# Reshaping a minibinder against ribosome-binding factor A

The target was ribosome-binding factor A from Bacillota: MSELRVRKMQEFIKQEVGNMLLRELKDPRLGFVTVTGVKLTGDLREATVYVSLFGQEEERKESLMVLNKSKGFIRKELGTRLKVYYTPEISFEEDKSLDYGMHIEGLLKKIHEEDGNGN

The starting binder was: EEEEEEDEDEEEERRRRLNARFQELLLQVILLTNFALEKKIISKEQAERAFEQVFPGRDPNFFDISPKERIRKARKLLRLLVKLAEAALQ

Backbone model:
């Protein structure tokens, strides 16, 4: 399977699951969530969806539990959109590769630029 | 006919870009808020008040509004959180 096809499928899953999490899961225990990446196995059978979760550690753990309890629903909805023979099994993991300190410095820099334009 | 197809592709690409921009702004909101809460720069009450000013009542239909309006609301929330964090760090 070509690496381009795997990357295109990973990006499609990222976009569609990201929208599903924002629009279709209405569990009040689930805070704001966004998809930061998708890792698809080479056989296209398993997709790990990495997420960033709002809140402190306890709230993030609860949000992750809610997401994984909902993975069957998400996989079914993804299947209607992908139009493939086999929809990948879905699992959710918190993206722990993001360093808040280093990310905050970059975030403040971007906001400084916008404030300079927008007043 | 061919112009119509190109217009639909351009519109689909624009919608995709706007949705991706909204998700990136939401990621920045999440990261900043989590950092500020973890470092006790802001209280949980301050974060909730900021969210209420931009997303009042957690309207279940909020994410059905236009992509451009979602971006505007996300940017407004981000600016509010930055101001709270900057004030706390001084």
């Amino acid at each position: 399977m070509s690496e381009l096809r795997v990357r295109k499928m990973q990006e499609f899953i990222k976009q569609e699951v990201g929208n599903m999490l924002l629009r279709e899961l209405k569990d009040p225990r689930l805070g704001f969530v966004t998809v930061t990446g998708v890792k698809l196995t080479g056989d296209l059978r398993e997709a790990t969806v990495y997420v960033s979760l709002f809140g402190q550690e306890e709230e993030r753990k609860e949000s992750l539990m809610v997401l994984n309890k909902s993975k069957g629903f998400i996989r079914k909805e993804l299947g209607t959109r992908l139009k493939v023979y086999y929809t990948p099994e879905i699992s959710f993991e918190e993206d722990k590769s993001l360093d808040y300190g280093m990310h905050i410095e970059g975030l403040l820099k971007k906001i400084h630029e916008e404030d300079g334009n927008g007043n | 006919e061919e112009e119509e197809e190109e217009d639909e592709d351009e519109e689909e690409e624009r919608r995709r870009r706007l949705n991706a921009r909204f998700q990136e702004l939401l990621l920045q909101v999440i990261l900043l808020t989590n950092f500020a809460l973890e470092k006790k720069i802001i209280s949980k009450e301050q974060a909730e008040r900021a969210f209420e000013q931009v997303f009042p009542g957690r309207d279940p239909n909020f994410f059905d509004i236009s992509p451009k309006e979602r971006i505007r609301k996300a940017r407004k929330l981000l600016r509010l959180l930055v101001k709270l964090a900057e004030a706390a760090l001084q």

All structures and effects on binding here were computed rather than measured, and are presumably reasonable guesses.

## The central helix and its neighbours

Trial 1 combined L31R, K44Q and L81V. Binder L31, on the long first helix, had touched target L98, Y100 and H103; binder K44 had formed a salt bridge with target E59, while L81 had no steady partner. Predicted affinity rose, and this design became the parent for further substitutions. R31 lay against target Y100, and Q44 hydrogen-bonded to the backbone of target Q56. That bond may have outweighed the salt bridge, but no substitution was tested alone.

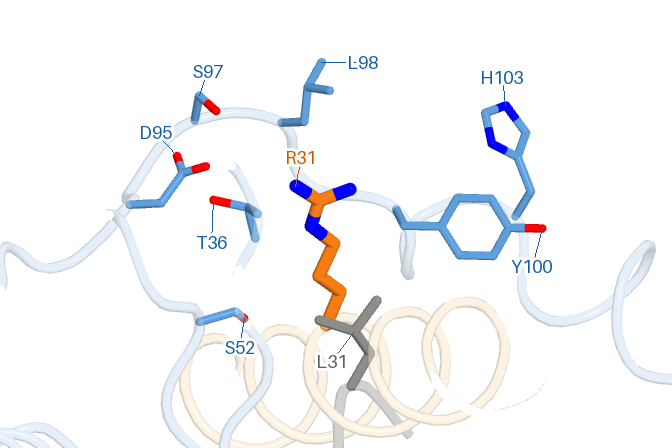
L31R near target L98, Y100 and H103, with the old side chain gray, the new one orange and target residues blue. Throughout, dashed lines are the polar contacts of just the one model drawn; only those that persist from model to model count as bonds in the text.

Trial 2 paired E38K, at a position without steady contact, with F63K, whose helix 3 ring had rested on target L22 and R23. Predicted affinity was essentially unchanged, and the parent stayed. K63 sat near the like-charged target K26, so the tolerance suggested that this ring contributed little.

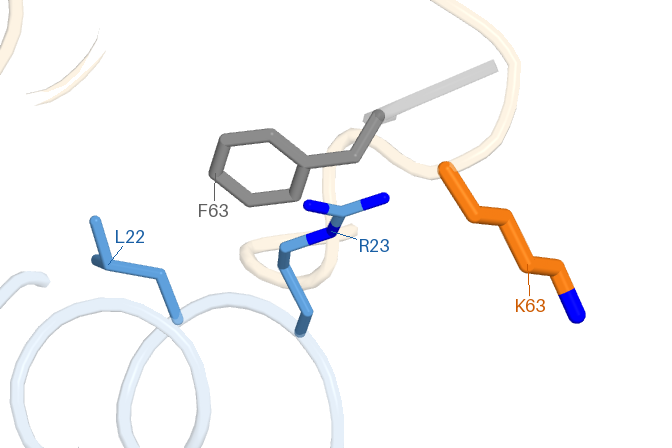
F63K beside target L22 and R23.

Trial 3 introduced L27Y, I30T and F63D. Binder L27 had touched target T36, I30 had nestled among target F32, V33, S52, L53 and F54, and F63 had met target L22 and R23. Predicted affinity fell sharply, and the substitutions were dropped. The binder could no longer be placed reliably. Putting polar threonine in a largely hydrophobic site was a plausible cause, although the bulky tyrosine or the aspartate could also have contributed.

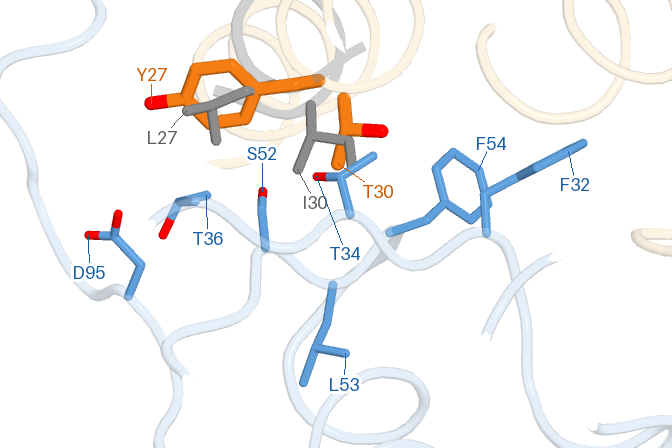
I30T and L27Y near target F32, T36 and F54.

Trial 4 made N34R and F51Y. Binder N34 had hydrogen-bonded to the backbone of target L53 and G55, while F51, on helix 2, had lain against target F32 and F54. The pair was predicted to weaken binding greatly and was discarded. No dependable complex emerged. Arginine was perhaps too long to reproduce the backbone bonds, though the tyrosine hydroxyl might also have interfered.

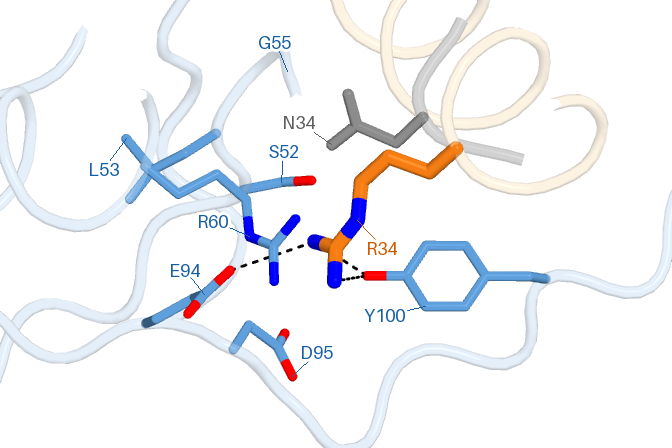
N34R near target L53 and G55.

## Around target F54 and Y100

Trial 5 brought F35L and E48N. Binder F35 had touched target G101, and E48 had met target F54 close to the like-charged E59. The design was predicted to bind more tightly and became the parent. L35 settled among target Y100, M102, I104 and L107, N48 only grazed the target, and binder R31 gained a hydrogen bond to target S97. Better hydrophobic fit, relief of charge repulsion, or both could have been responsible.

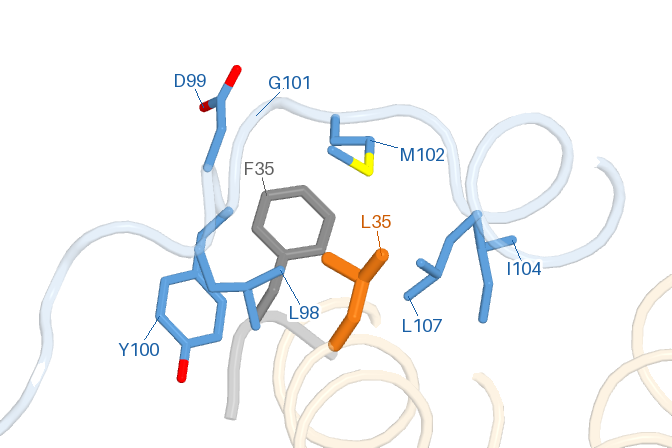
F35L among target Y100, M102, I104 and L107.

Trial 6 combined E2D, at the binder's unengaged tip, with T33A, where threonine had touched target F54. The pair was expected to enhance affinity and was carried forward. A33 still touched F54, so the contacts did not explain the gain. A small nonpolar residue may have suited the ring, and alanine generally favors helices more than threonine does.

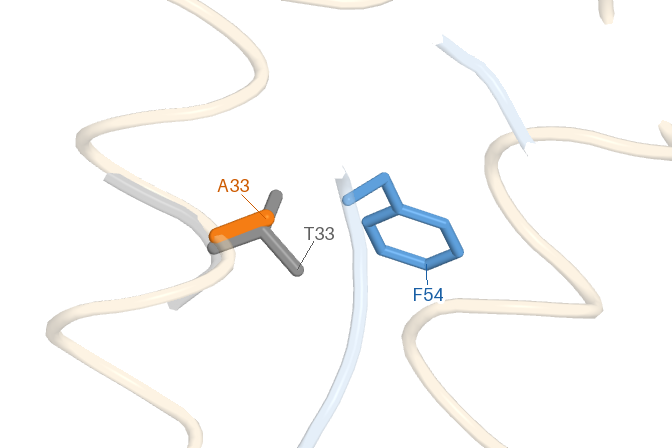
T33A against target F54.

Trial 7 made N34Q and I41K. Binder N34 had held the backbone of target L53 and G55, and I41, in a loop, had touched target I104. These substitutions were predicted to impair binding severely and were not kept. The binder's position became uncertain. Glutamine retains the amide but adds a methylene, so, as with arginine, extra length may have spoiled the bonding geometry. A charge beside I104 was another possible cause.

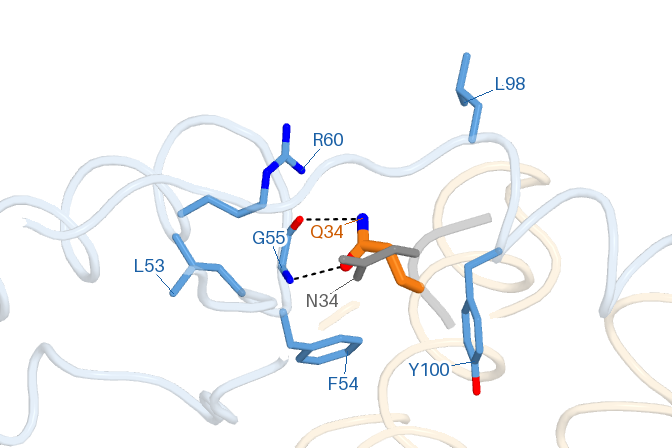
N34Q near target L53, F54 and G55.

Trial 8 introduced N19D and E45K. Binder N19 had only brushed the target's own N19, and binder E45 had no steady partner. Predicted affinity held level, leaving the parent in place. D19 and K45 were no more engaged than their predecessors, which probably made their charges unimportant.

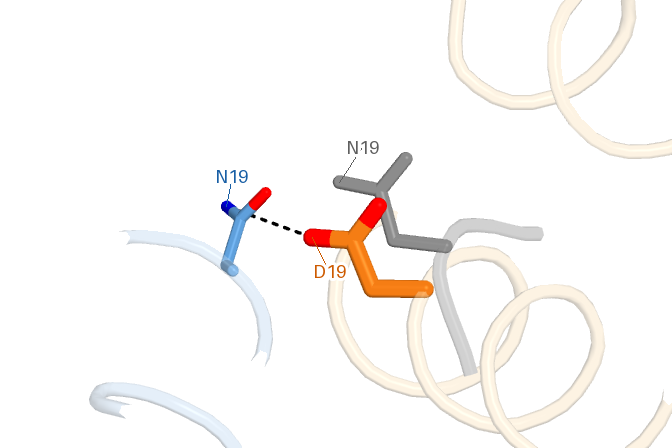
Binder N19D opposite target N19.

Trial 9 paired L35I with E86Q. Binder L35 had contacted target Y100, M102, I104 and L107, while E86, on helix 4, had hydrogen-bonded to target H112. The design was predicted to bind more weakly and was set aside. I35 reached only Y100 and I104, and Q86 lost the hydrogen bond. Isoleucine branches nearer the backbone than leucine and may have fitted less well, but either substitution could account for the result.

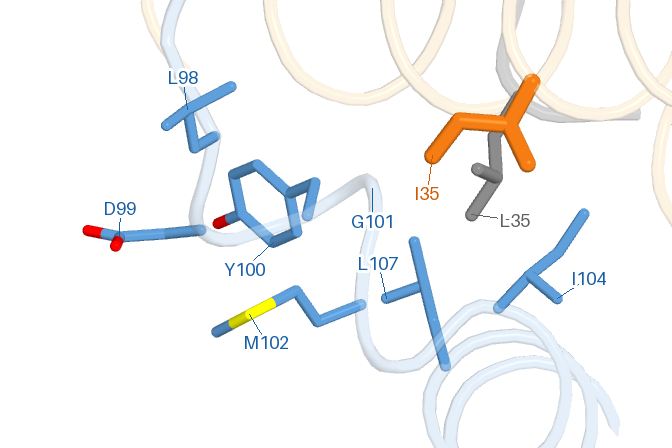
L35I among target Y100, M102, I104 and L107.

Trial 10 combined K39H, Q44K and F55L. Binder K39 and Q44 had bonded to the backbone of target Y100 and Q56, respectively, and the loop residue F55 had touched target F32. Predicted affinity fell steeply, so the parent stood. H39 had no steady contact, K44 restored the salt bridge with target E59, and L55 still met F32. Lost hydrogen bonds, including that from binder R31 to target S97, probably mattered more than the recovered charge pair.

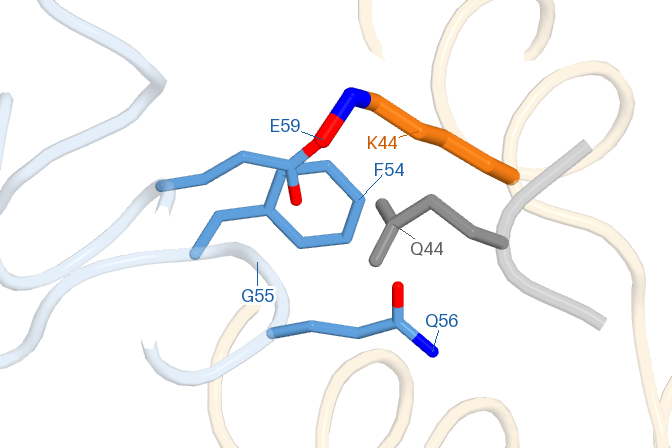
Q44K near target Q56 and E59.

Trial 11 made R16Y, L35R and A36S. Binder R16 and A36 had skimmed target Q15 and I104, respectively, while L35 had occupied its hydrophobic patch. The set was expected to reduce affinity and was dropped. Y16 leaned on Q15 and S36 remained marginal, but R35 kept only I104, and the bonds from binder R31 and K39 disappeared. A charged side chain likely suited this patch poorly.

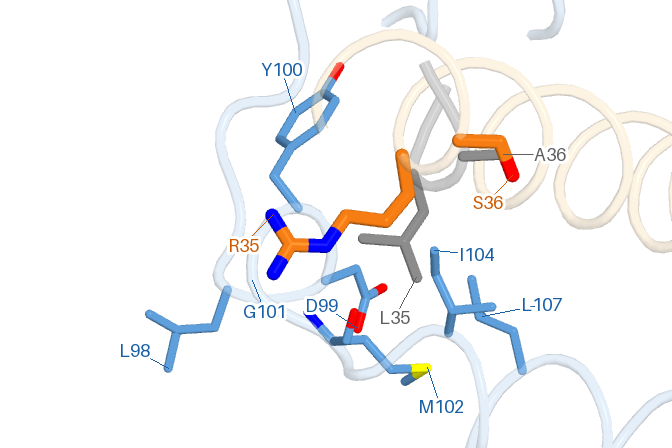
L35R and A36S near target Y100, I104 and L107.

## The flanks of the interface

Trial 12 introduced R16K, N19Q and F62Y. Binder R16 and N19 had lightly touched target Q15 and N19, and binder F62 had no steady contact. The substitutions were predicted to weaken binding and were left behind. The new residues made little or no contact, while binder R31 and K39 again lost their hydrogen bonds. Those distant losses may have mattered, but the local contacts did not explain them.

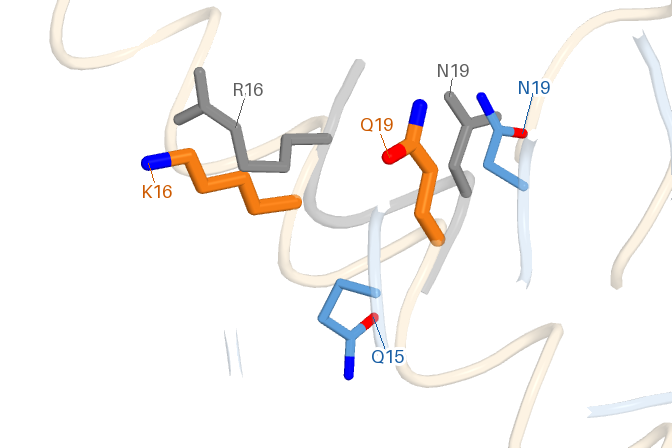
Binder N19Q and R16K near target Q15 and N19.

Trial 13 made D59A and F62M on helix 3, where neither residue had steadily engaged the target. The pair was predicted to improve binding and joined the parent. M62 reached target F32 and A59 grazed target L22, although binder F22 lost its contact with L22. Flexible methionine may have fitted a surface that neither phenylalanine nor tyrosine had reached.

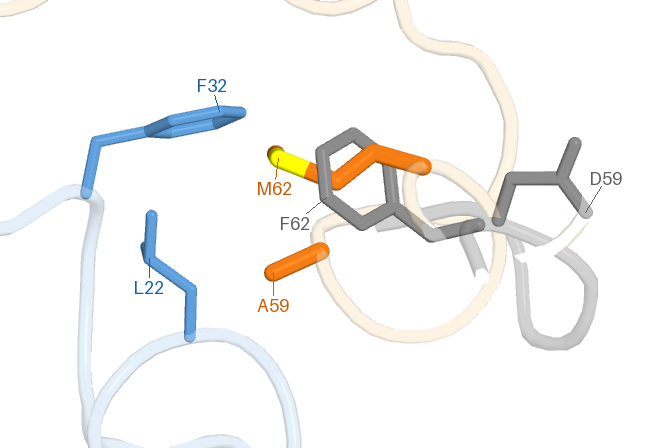
F62M and D59A near target L22 and F32.

Trial 14 combined N19A, L37M and L78R. Binder N19 had brushed target N19, L37 had touched target G55 and Q56, and L78, on helix 4, had met target I111. Predicted affinity rose, giving a new parent. A19 stayed peripheral, while M37 added target F54. R78 kept I111, formed salt bridges with target E114 and D115, and bonded to the backbone of target N119. Arginine plausibly suited a hydrophobic spot bordered by acids, though the credit could not be divided.

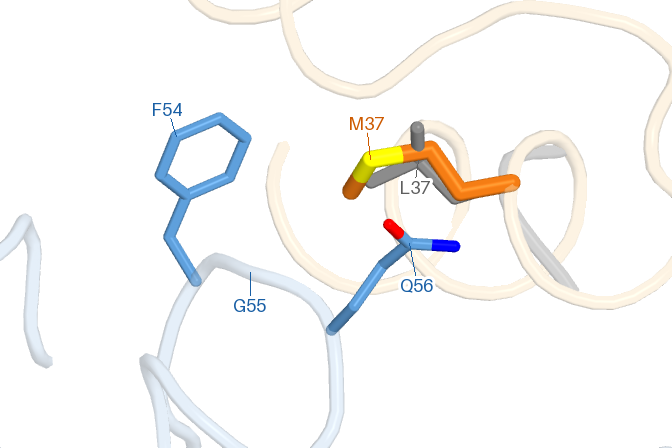
L37M beside target F54, G55 and Q56.

Trial 15 paired A19D with I71V. Binder A19 had skimmed target N19, and binder I71 had no steady partner. Predicted affinity stayed about the same, and neither was adopted. V71 remained unengaged, while D19 hydrogen-bonded to target N19. An exposed bond competes with water, which may explain the lack of benefit.

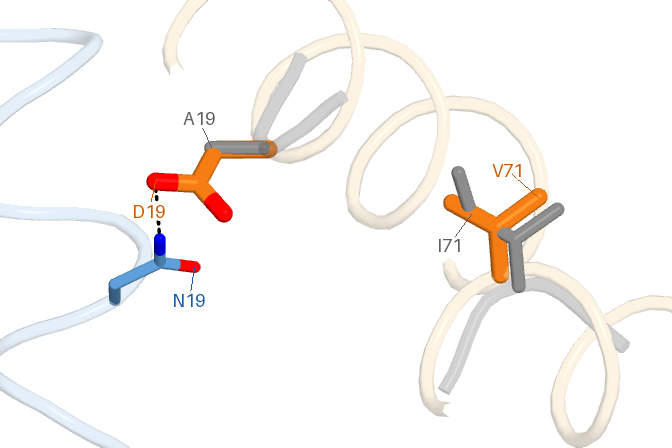
Binder A19D and I71V, with target N19.

Trial 16 made A19D, K39Q and K73R. Binder A19 had grazed target N19, K39 had bonded to the backbone of target Y100 and M102, and K73 had lacked steady contact. No clear change in affinity was predicted, and the parent remained. D19 and R73 made little or no contact, but Q39 preserved the backbone bonds. Set beside H39, this suggested that hydrogen bonding mattered more here than charge.

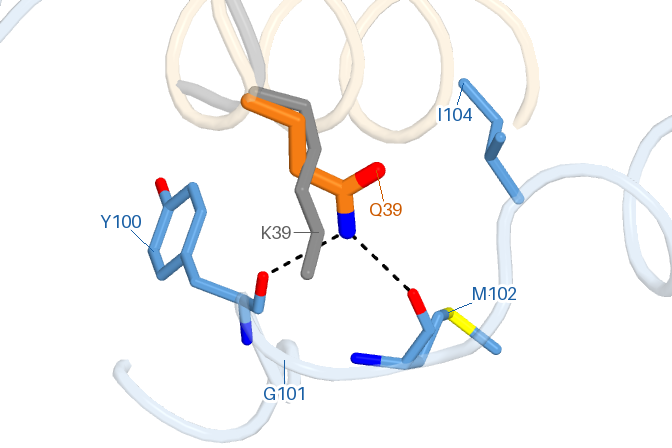
K39Q near target Y100 and M102.

## The whole interface

The best design came from trial 14 and was predicted to bind far more tightly than the start, with a confidently modelled interface. It carried E2D, N19A, L31R, T33A, F35L, L37M, K44Q, E48N, D59A, F62M, L78R and L81V.

Its sequence was: EDEEEEDEDEEEERRRRLAARFQELLLQVIRLANLAMEKKIISQEQANRAFEQVFPGRAPNMFDISPKERIRKARKLRRLVVKLAEAALQ

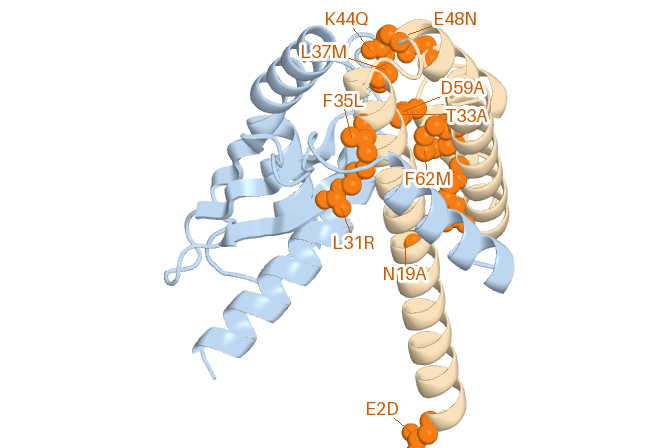
The final complex, with the target pale blue, the binder pale orange and side chains that differ from the start as orange spheres.

Because substitutions always came in groups, preferences at single positions remain inferences. The predictions favored nonpolar cover for target F32 and F54, supplied by binder I30, A33, M37, F51, F55 and M62, with binder L32 and L35 against the patch around target I104. They also favored side chains able to hydrogen-bond to the target backbone: asparagine at binder position 34, lysine or glutamine at 39, and glutamine at 44. Binder R31 suited target D95 and S97, and binder R78 suited target E114 and D115.

The predictions disfavored designs that lengthened binder residue 34, made 30 polar, put a charge at 35 or 41, or gave up the backbone bonds from 39 and 44. At 35 they preferred leucine even to isoleucine, while an added polar contact at peripheral position 19 brought no clear gain.